A binder for bacterial translation initiation factor IF-1 faces a chemically mixed surface. The site is made mostly of strands, where greasy leucines and isoleucines lie among lysines, arginines and glutamates. Covering the hydrocarbon is usually rewarding, but burying a charge without a partner is costly, and here the two sit side by side.

The target sequence is: MPLKVQGKVIEALADSTFRVLLEENNSEILAYVAGRLRMNKIKILPGDTVVVEINSLSDKRGRIVYRGRMK

The starting binder is a nanobody: QVQLQESGGGLVQAGGSLRLSCAASRSSISGYTMNWYRQPPGMQRELVATIAFSGVTRYADSVKGRFTISRDRARNTVYLQMNSLKPEDTGVYYCNAKYLDVRTLETLDYWGQGTQVTVSS

The predicted pose of the binder on its target:
């Protein structure tokens, strides 16, 4: 099961990708926006809090699955 | 590679203010996410504040509203303005530069030597 972790978007990059700072360990990852968010036209901006799906805390890539704080 | 040197620490009474500086050399800090960490006595090092290349900031809950991180790109320096200091803010404060290369996924992680902050009651 992938992990869901909270992070803060610190930079918008090309192709709906973002540099995200993970709150758990303050590491940076490259994260892309999940298709469901794109289909619903959810905008992700620098400063936003997001939930990122990763396989482990050592990953350098992840998937943004929600804009907001974890519940 | 960048070298980081902190300054501005010292002894201050509770309720007082200090401004920490982190001077960078050998390379520009442009493009880096810059952080302040602190290590209180007998505790693990903890994140205090972050300023990304974009200007996005993040603060630990314990310092929100009291501390402000800023960057002077022309002086290649990062600051931490610490107001309304409390004894629990006592610790060694470290400047840190982080970078994720999005092409190679390599991470770079540079640390200063630390500056002591002591807040007396």
């Amino acid at each position: 099961m992938p992990l869901k972790v909270q992070g803060k978007v610190i930079e918008a990059l090309a192709d709906s990708t973002f540099r995200v700072l993970l709150e758990e360990n303050n590491s940076e990852i490259l994260a892309y926006v999940a298709g469901r968010l794109r289909m619903n036209k959810i905008k992700i901006l620098p400063g936003d809090t997001v939930v990122v799906e990763i396989n482990s805390l050592s990953d350098k890539r992840g998937r943004i699955v929600y804009r907001g704080r974890m519940k | 590679q960048v070298q980081l040197q902190e300054s501005g620490g010292g002894l201050v009474q509770a309720g007082g203010s200090l401004r920490l500086s982190c001077a960078a050399s050998r390379s520009s800090i442009s493009g880096y996410t810059m952080n302040w960490y602190r290590q209180p006595p007998g505790m693990q090092r903890e994140l205090v504040a972050t300023i990304a290349f974009s200007g996005v900031t993040r603060y630990a809950d314990s310092v929100k509203g009291r501390f402000t991180i800023s960057r002077d790109r022309a002086r290649n320096t990062v600051y931490l303005q610490m107001n309304s200091l409390k004894p629990e803010d006592t610790g060694v404060y470290y400047c840190n530069a982080k970078y994720l290369d999005v092409r190679t996924l390599e991470t770079l992680d540079y640390w200063g030597q630390g500056t002591q902050v002591t807040v007396s009651s």

Numbering runs sequentially along each chain, with no antibody scheme. Every swap is in the nanobody, mostly in its binding loops (CDRs), and each mutant is built on and compared with the best design so far. All structures and binding effects here come from computation, and none was measured in the lab.

Q: What happens with R58→F + T107→I, in CDR2 and CDR3?

A: Predicted affinity is lower. Both swaps replace a polar side chain with a hydrophobic one, giving up possible hydrogen bonds. Neither the starting design nor this mutant can be placed reliably on the target, so there are no trustworthy contacts to explain the drop.

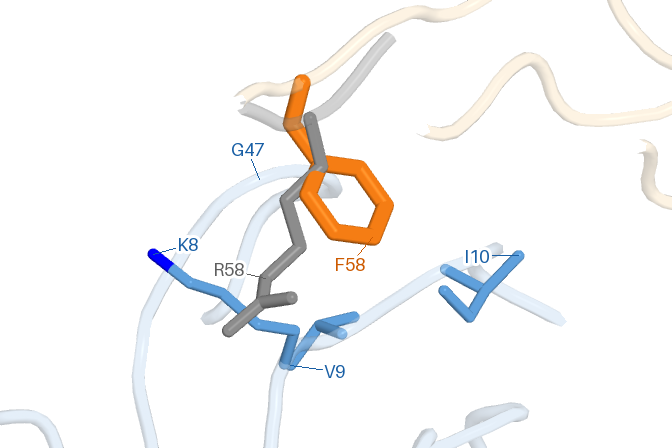
R58→F near target K8, V9, I10 and G47, with the old binder laid onto the new pose; in close-ups the old side chain is gray, the new one orange and target residues blue. Dashes in these pictures mark polar contacts in a single prediction; the text goes by what most predictions agree on, which may be fewer bonds.

Q: How does L105→S in CDR3 fare?

A: The modelled interaction gets weaker. Serine is smaller and more polar than leucine, so lost hydrophobic surface is a possible cause, though the binding position remains uncertain.

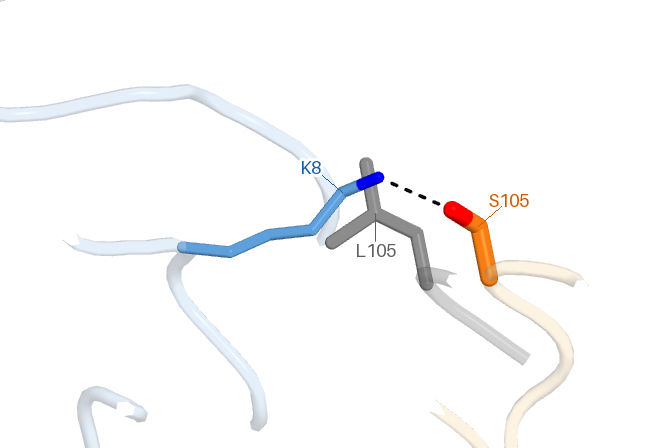
L105→S near target K8, with the old binder overlaid on the new pose.

Q: What about L100→D + V102→L, both in CDR3?

A: This pair lowers predicted affinity. One swap turns a leucine into an acid and the other enlarges a hydrophobic residue. With no dependable model of the complex, their effects cannot be separated.

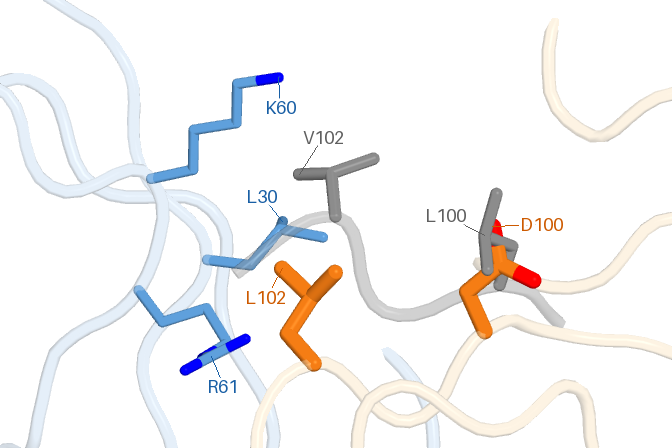
L100→D + V102→L near target L30, K60 and R61, with the old binder overlaid on the new pose.

Q: What does Y99→G do to CDR3?

A: It weakens the modelled interaction. Glycine removes the whole aromatic side chain and makes the backbone more flexible. Either might matter, but the nanobody's placement is still too uncertain to tell.

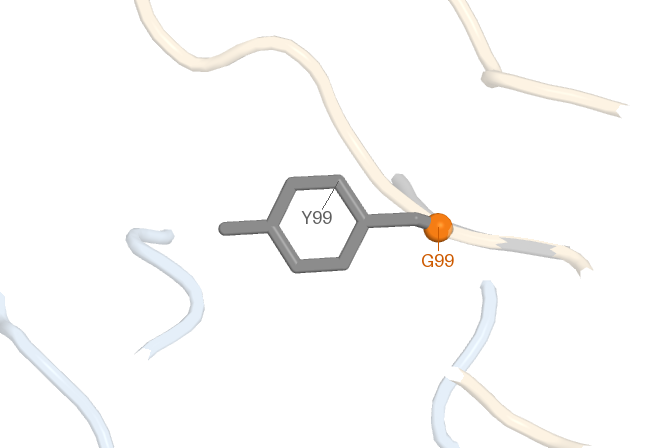
Y99→G, with the old binder overlaid on the new pose and no target residue near enough to draw.

Q: And Y99→H + V102→I in the same loop?

A: Predicted affinity is higher, and this becomes the best design so far. For the first time the nanobody settles into a credible position. Its H99 grazes target R19 and E28, while its I102 lightly touches target L13, R19 and L30.

Histidine is a smaller, more polar ring that could suit charged neighbours, and isoleucine offers a little more hydrocarbon to the two leucines. These contacts are light, however, and neither swap can be credited alone.

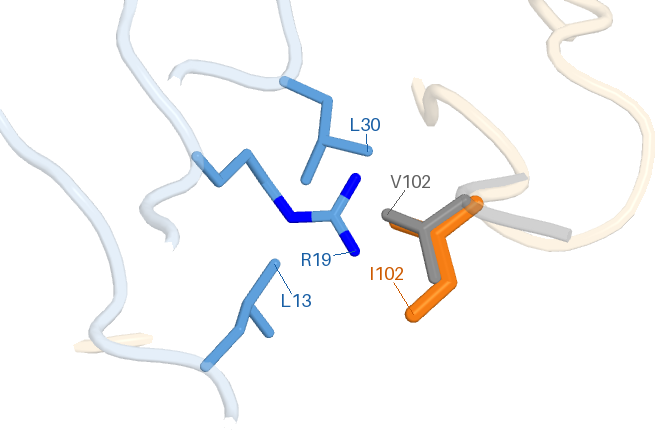
V102→I beside target L13, R19 and L30.

Q: What comes of L100→Y?

A: The modelled interaction gets much weaker. The binder's L100 rests against target E28 and I29, and its backbone hydrogen-bonds to target R19 and E28. With tyrosine there, the complex is no longer well defined. The large ring may not fit while the backbone stays close enough to make those bonds.

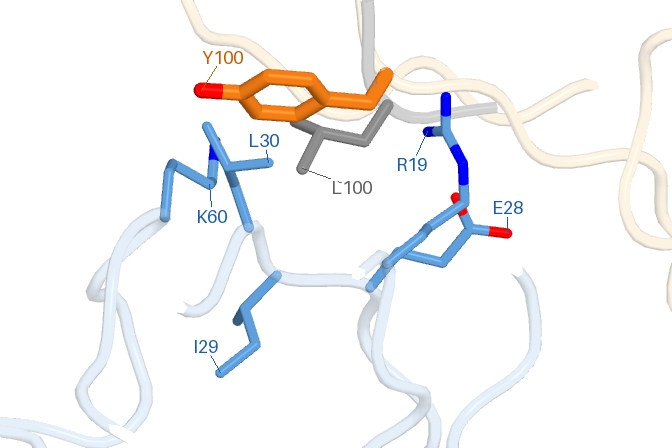
L100→Y overlaid on the earlier pose, among target R19, E28, I29, L30 and K60.

Q: How does H99→W compare?

A: Predicted affinity falls. Histidine only brushes target R19 and E28, and the tryptophan mutant has no reliable placement. A bulky, largely hydrophobic ring may be a poor neighbour for those charges, which would also fit the uncertain placement of the designs carrying Y99.

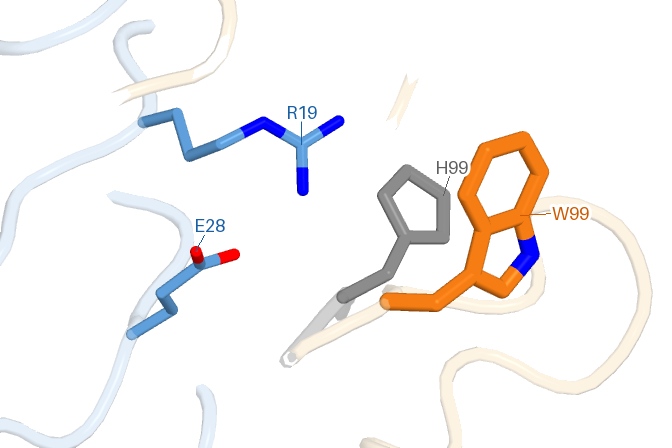
H99→W overlaid on the earlier pose, next to target R19 and E28.

Q: What is the effect of L105→D?

A: A large drop in predicted affinity, and the binding position becomes uncertain. The binder's L105 lies against target K60 and R61, so an acid might seem a natural partner. But lysine and arginine have long hydrocarbon stems, and leucine probably uses those. A short, charged aspartate would lose that packing with no guarantee of reaching the positive tips.

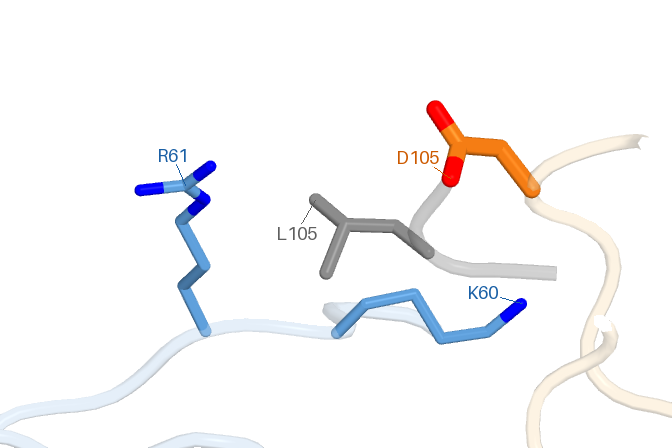
L105→D overlaid on the earlier pose, beside target K60 and R61.

Q: What about K98→R + L105→I, both in CDR3?

A: The modelled interaction is weaker, although both swaps are conservative. Beforehand, the binder's K98 just reaches target N26 and E28, and its L105 sits against target K60 and R61. The mutant gives no dependable contacts to compare. Isoleucine branches closer to the backbone and might pack differently, but either swap could be responsible.

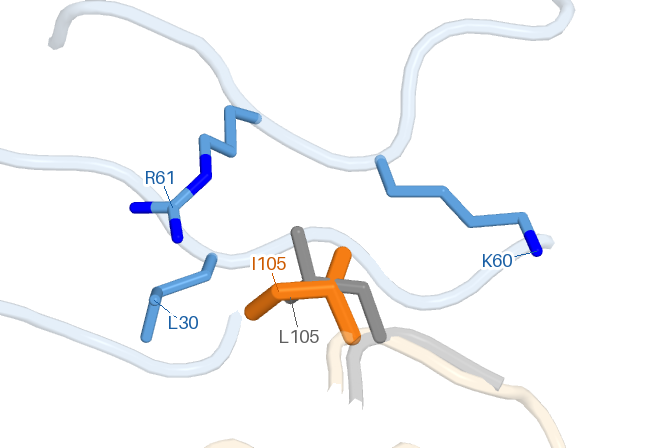
L105→I near target L30, K60 and R61.

Q: How does N35→Q + T57→K, in CDR1 and CDR2, turn out?

A: Predicted affinity is much lower, and the model loses its clear placement. The binder's N35 hydrogen-bonds to target N26, and its T57 skims target K8. Glutamine keeps the amide but adds a carbon, which could spoil the bond's geometry, while the new lysine could be repelled by target K8. The pair does not reveal which matters more.

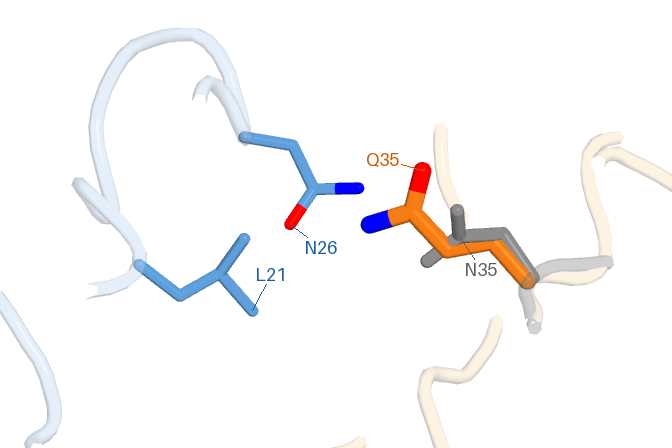
N35→Q overlaid on the earlier pose, near target L21 and N26.

Q: What happens with H99→E + I102→E?

A: The modelled interaction weakens sharply, leaving no trustworthy arrangement of the two proteins. Both original residues lightly touch target R19, which could attract an acid. Yet binder position 99 also neighbours target E28, and position 102 faces target L13 and L30. Repulsion at one and a charge against hydrocarbon at the other are both plausible costs.

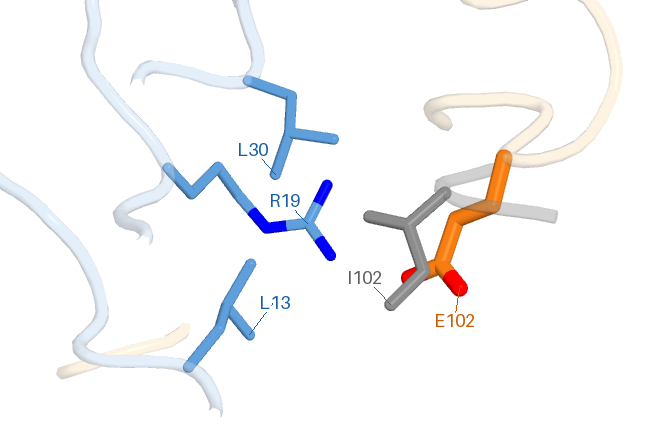
I102→E overlaid on the earlier pose, among target L13, R19 and L30.

Q: What does V56→Y in CDR2 do?

A: Predicted affinity is much higher, and the swap is carried forward. Valine packs against target K8, I10, P46 and G47. Tyrosine keeps K8 and trades the others for L21, so it has fewer partners, but its broad ring may cover the lysine stem and the leucine more effectively.

The surrounding loop adjusts too. Binder T50 leaves target L21 and hydrogen-bonds to target N26, while binder R58 loses its bond to N26. Binder S54 now packs against target I10 instead of bonding to its backbone. The gain belongs to this one swap, but may partly work through that rearrangement.

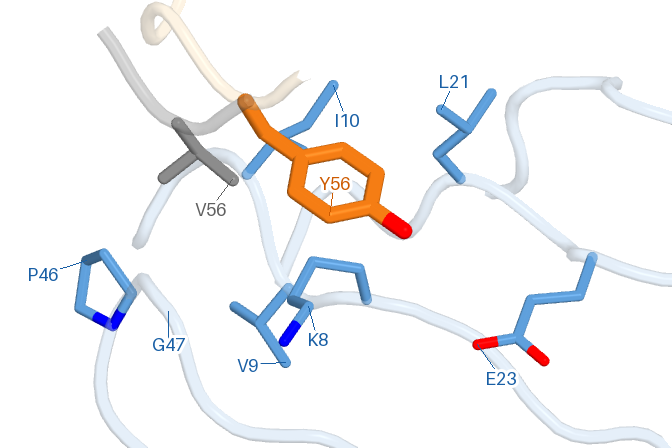
V56→Y with nearby target residues, including K8, I10, L21, P46 and G47.

Q: What comes of K98→R + H99→R?

A: The modelled interaction gets stronger, making this the best design so far. Both original residues make only glancing contacts. Now binder R98 hydrogen-bonds to the backbone of target N26, and binder R99 packs against target R19. Binder L105 also gains contact with target L30.

Arginine has reach and several hydrogen-bond donors, and its flat tip can stack on another arginine despite their like charges, which may explain the fit. The credit is shared. K98→R was also in an earlier mutant with lower predicted affinity, so its partner swap or the surrounding sequence seems to matter.

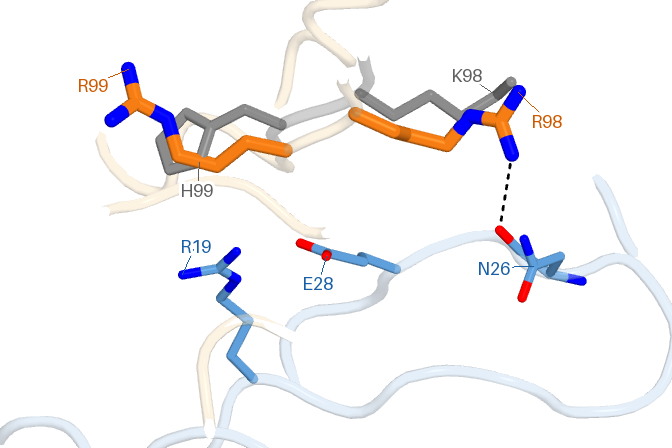
K98→R + H99→R beside target R19, N26 and E28.

Q: And R98→K + I102→G?

A: Predicted affinity goes down. Lysine loses the bond to the backbone of target N26 and merely brushes target R19, N26 and E28. Glycine gives up isoleucine's packing on target L13, leaving a faint contact with target L30, and binder L100 loses touch with target K60. Any of these losses could contribute.

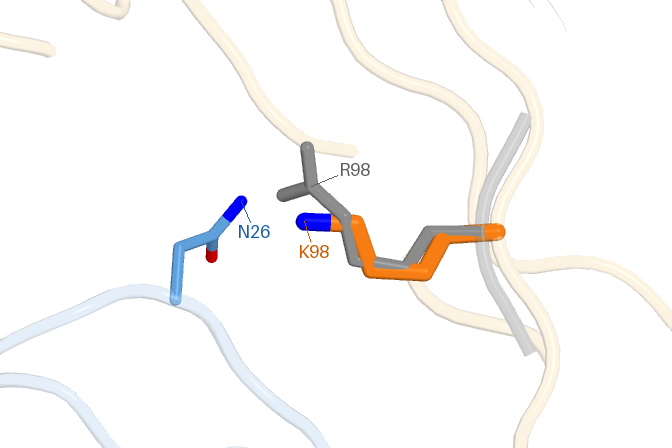
R98→K next to target N26.

Q: How does L108→Y in CDR3 fare?

A: Predicted affinity is essentially unchanged, and the best design so far keeps its leucine. Neither side chain makes lasting contact with the target, which probably explains the tolerance. A new hydrogen bond from the backbone of binder L105 to target K60 brings no clear benefit.

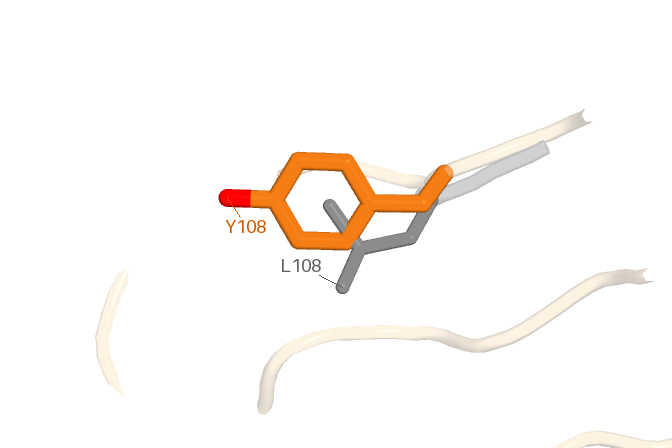
L108→Y, with no target residue near enough to draw.

Q: What is the effect of Y56→V + R58→K?

A: The modelled interaction becomes far weaker. Valine touches target K8 and I10 where tyrosine covered K8 and L21. Binder R58, which by now bonds to target N26 again, also packs on target E23 and hydrogen-bonds to its backbone. Lysine keeps the N26 bond but exchanges both E23 contacts for packing on target L21.

Elsewhere, binder S54 loses target I10 and binder L105 loses target L30. Since V56→Y alone gave a large predicted gain, reversing it likely accounts for some of the drop, and the share of R58→K is unknown.

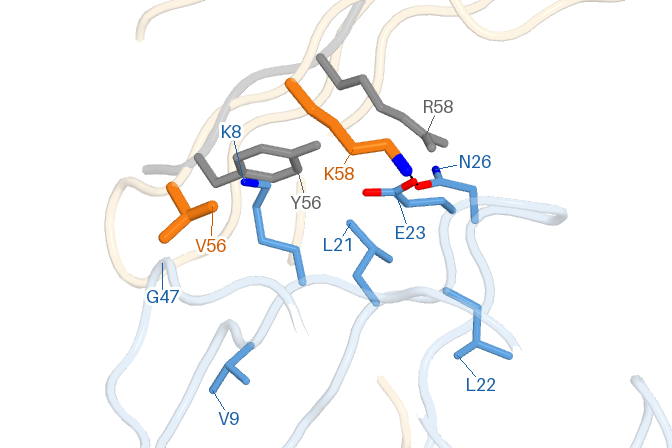
Y56→V + R58→K with nearby target residues, including K8, L21, E23 and N26.

Q: What about R58→G + L100→D?

A: Predicted affinity is far lower, and the complex can no longer be modelled with confidence. Glycine removes the side chain that reaches target E23 and N26. Aspartate replaces a leucine nestled against target E28, I29, L30 and K60, putting a negative charge near a glutamate and two hydrophobic residues. Either could be costly.

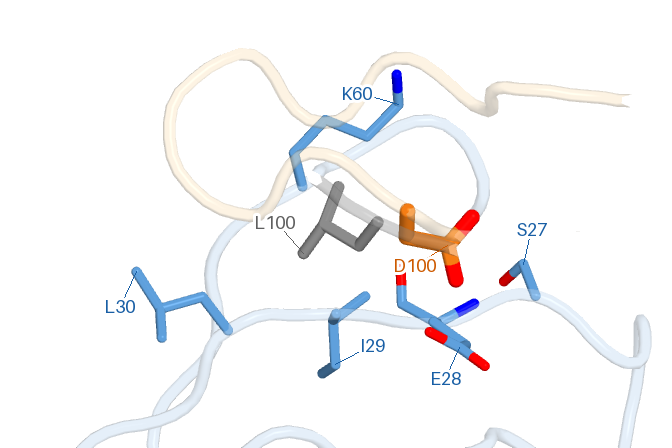
L100→D overlaid on the earlier pose, near target S27, E28, I29, L30 and K60.

Q: What does L100→M do?

A: It makes the modelled interaction much weaker. Methionine keeps the backbone hydrogen bond to target E28 and packs on the same target residues as leucine: E28, I29, L30 and K60. The contacts therefore don't explain the loss. Perhaps a flexible, unbranched chain fills the space less well, since touching the same residues need not mean fitting them equally.

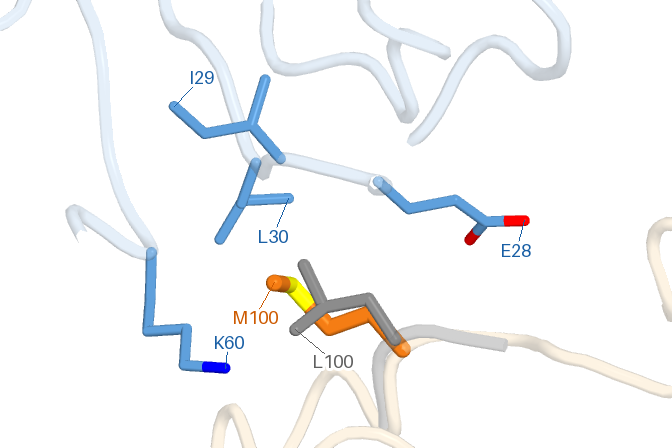
L100→M among target E28, I29, L30 and K60.

Q: How does Y32→H + L100→I, in CDR1 and CDR3, compare?

A: Predicted affinity drops steeply. Binder position 32 only grazes target R19 with either ring. Isoleucine at 100 keeps all of leucine's partners and adds target R19, while binder I102 shifts from target L13 to L30. No lost contact obviously accounts for so large a fall. A need for leucine's particular shape would fit the other swaps at 100, but Y32→H may contribute.

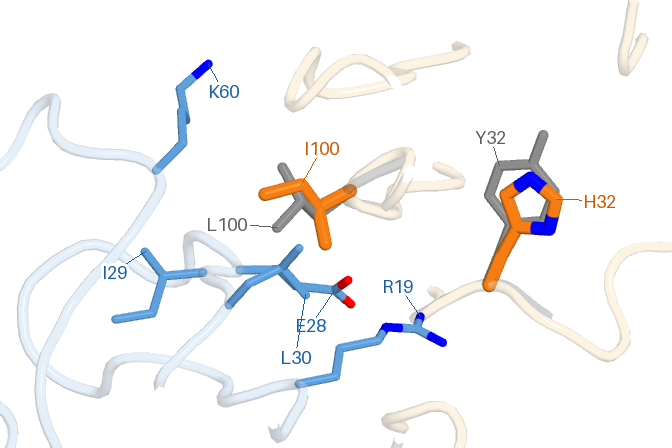
Y32→H + L100→I near target R19, E28, I29, L30 and K60.

The best design overall carries V56→Y + K98→R + Y99→R + V102→I, with position 99 changed by way of histidine. Its predicted affinity is much higher than that of the start, and its modelled interface is well defined.

Its sequence is: QVQLQESGGGLVQAGGSLRLSCAASRSSISGYTMNWYRQPPGMQRELVATIAFSGYTRYADSVKGRFTISRDRARNTVYLQMNSLKPEDTGVYYCNARRLDIRTLETLDYWGQGTQVTVSS

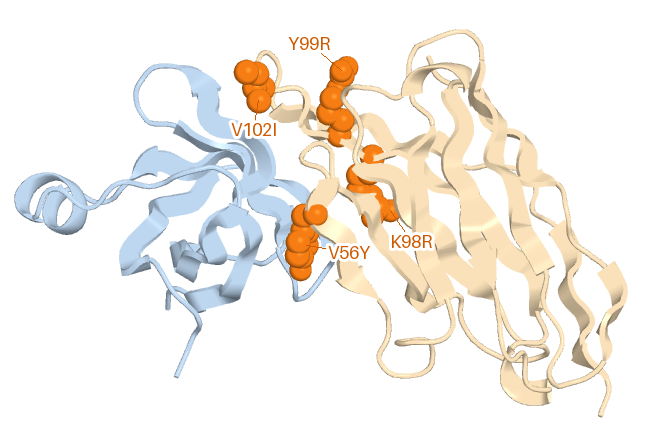
The final complex, with the target pale blue, the binder pale orange and side chains that differ from the start as orange spheres.

For this target, the predictions favor well-shaped hydrophobic contacts on both sides of a polar centre. In CDR2, they favor tyrosine over valine at binder position 56, lying against target K8 and L21, with binder A52, F53 and S54 covering target I10. In CDR3, they favor leucine at 100 against target E28, I29, L30 and K60, with its backbone bonded to E28. Binder I102 on target L13 and L105 on target L30 and R61 extend that packing.

At the centre, target N26 takes hydrogen bonds from binder N35, T50 and R58, and from R98 through its backbone. Arginines at 58, 98 and 99 are favored, reaching target E23, N26 and R19 respectively, though none was tested alone. Further bonds link binder T33 to target E28, binder T107 to target K60, and the backbone of binder G31 to target R19.

The predictions argue against replacing L100, even with the similar methionine, and against tryptophan at 99. They also disfavor acids in the contacting part of CDR3: every mutant with one at 99, 100, 102 or 105 has lower predicted affinity, though only L105→D was tried alone. Around this target's lysines and arginines, the models favor side chains that pack along them over those that merely offer the opposite charge.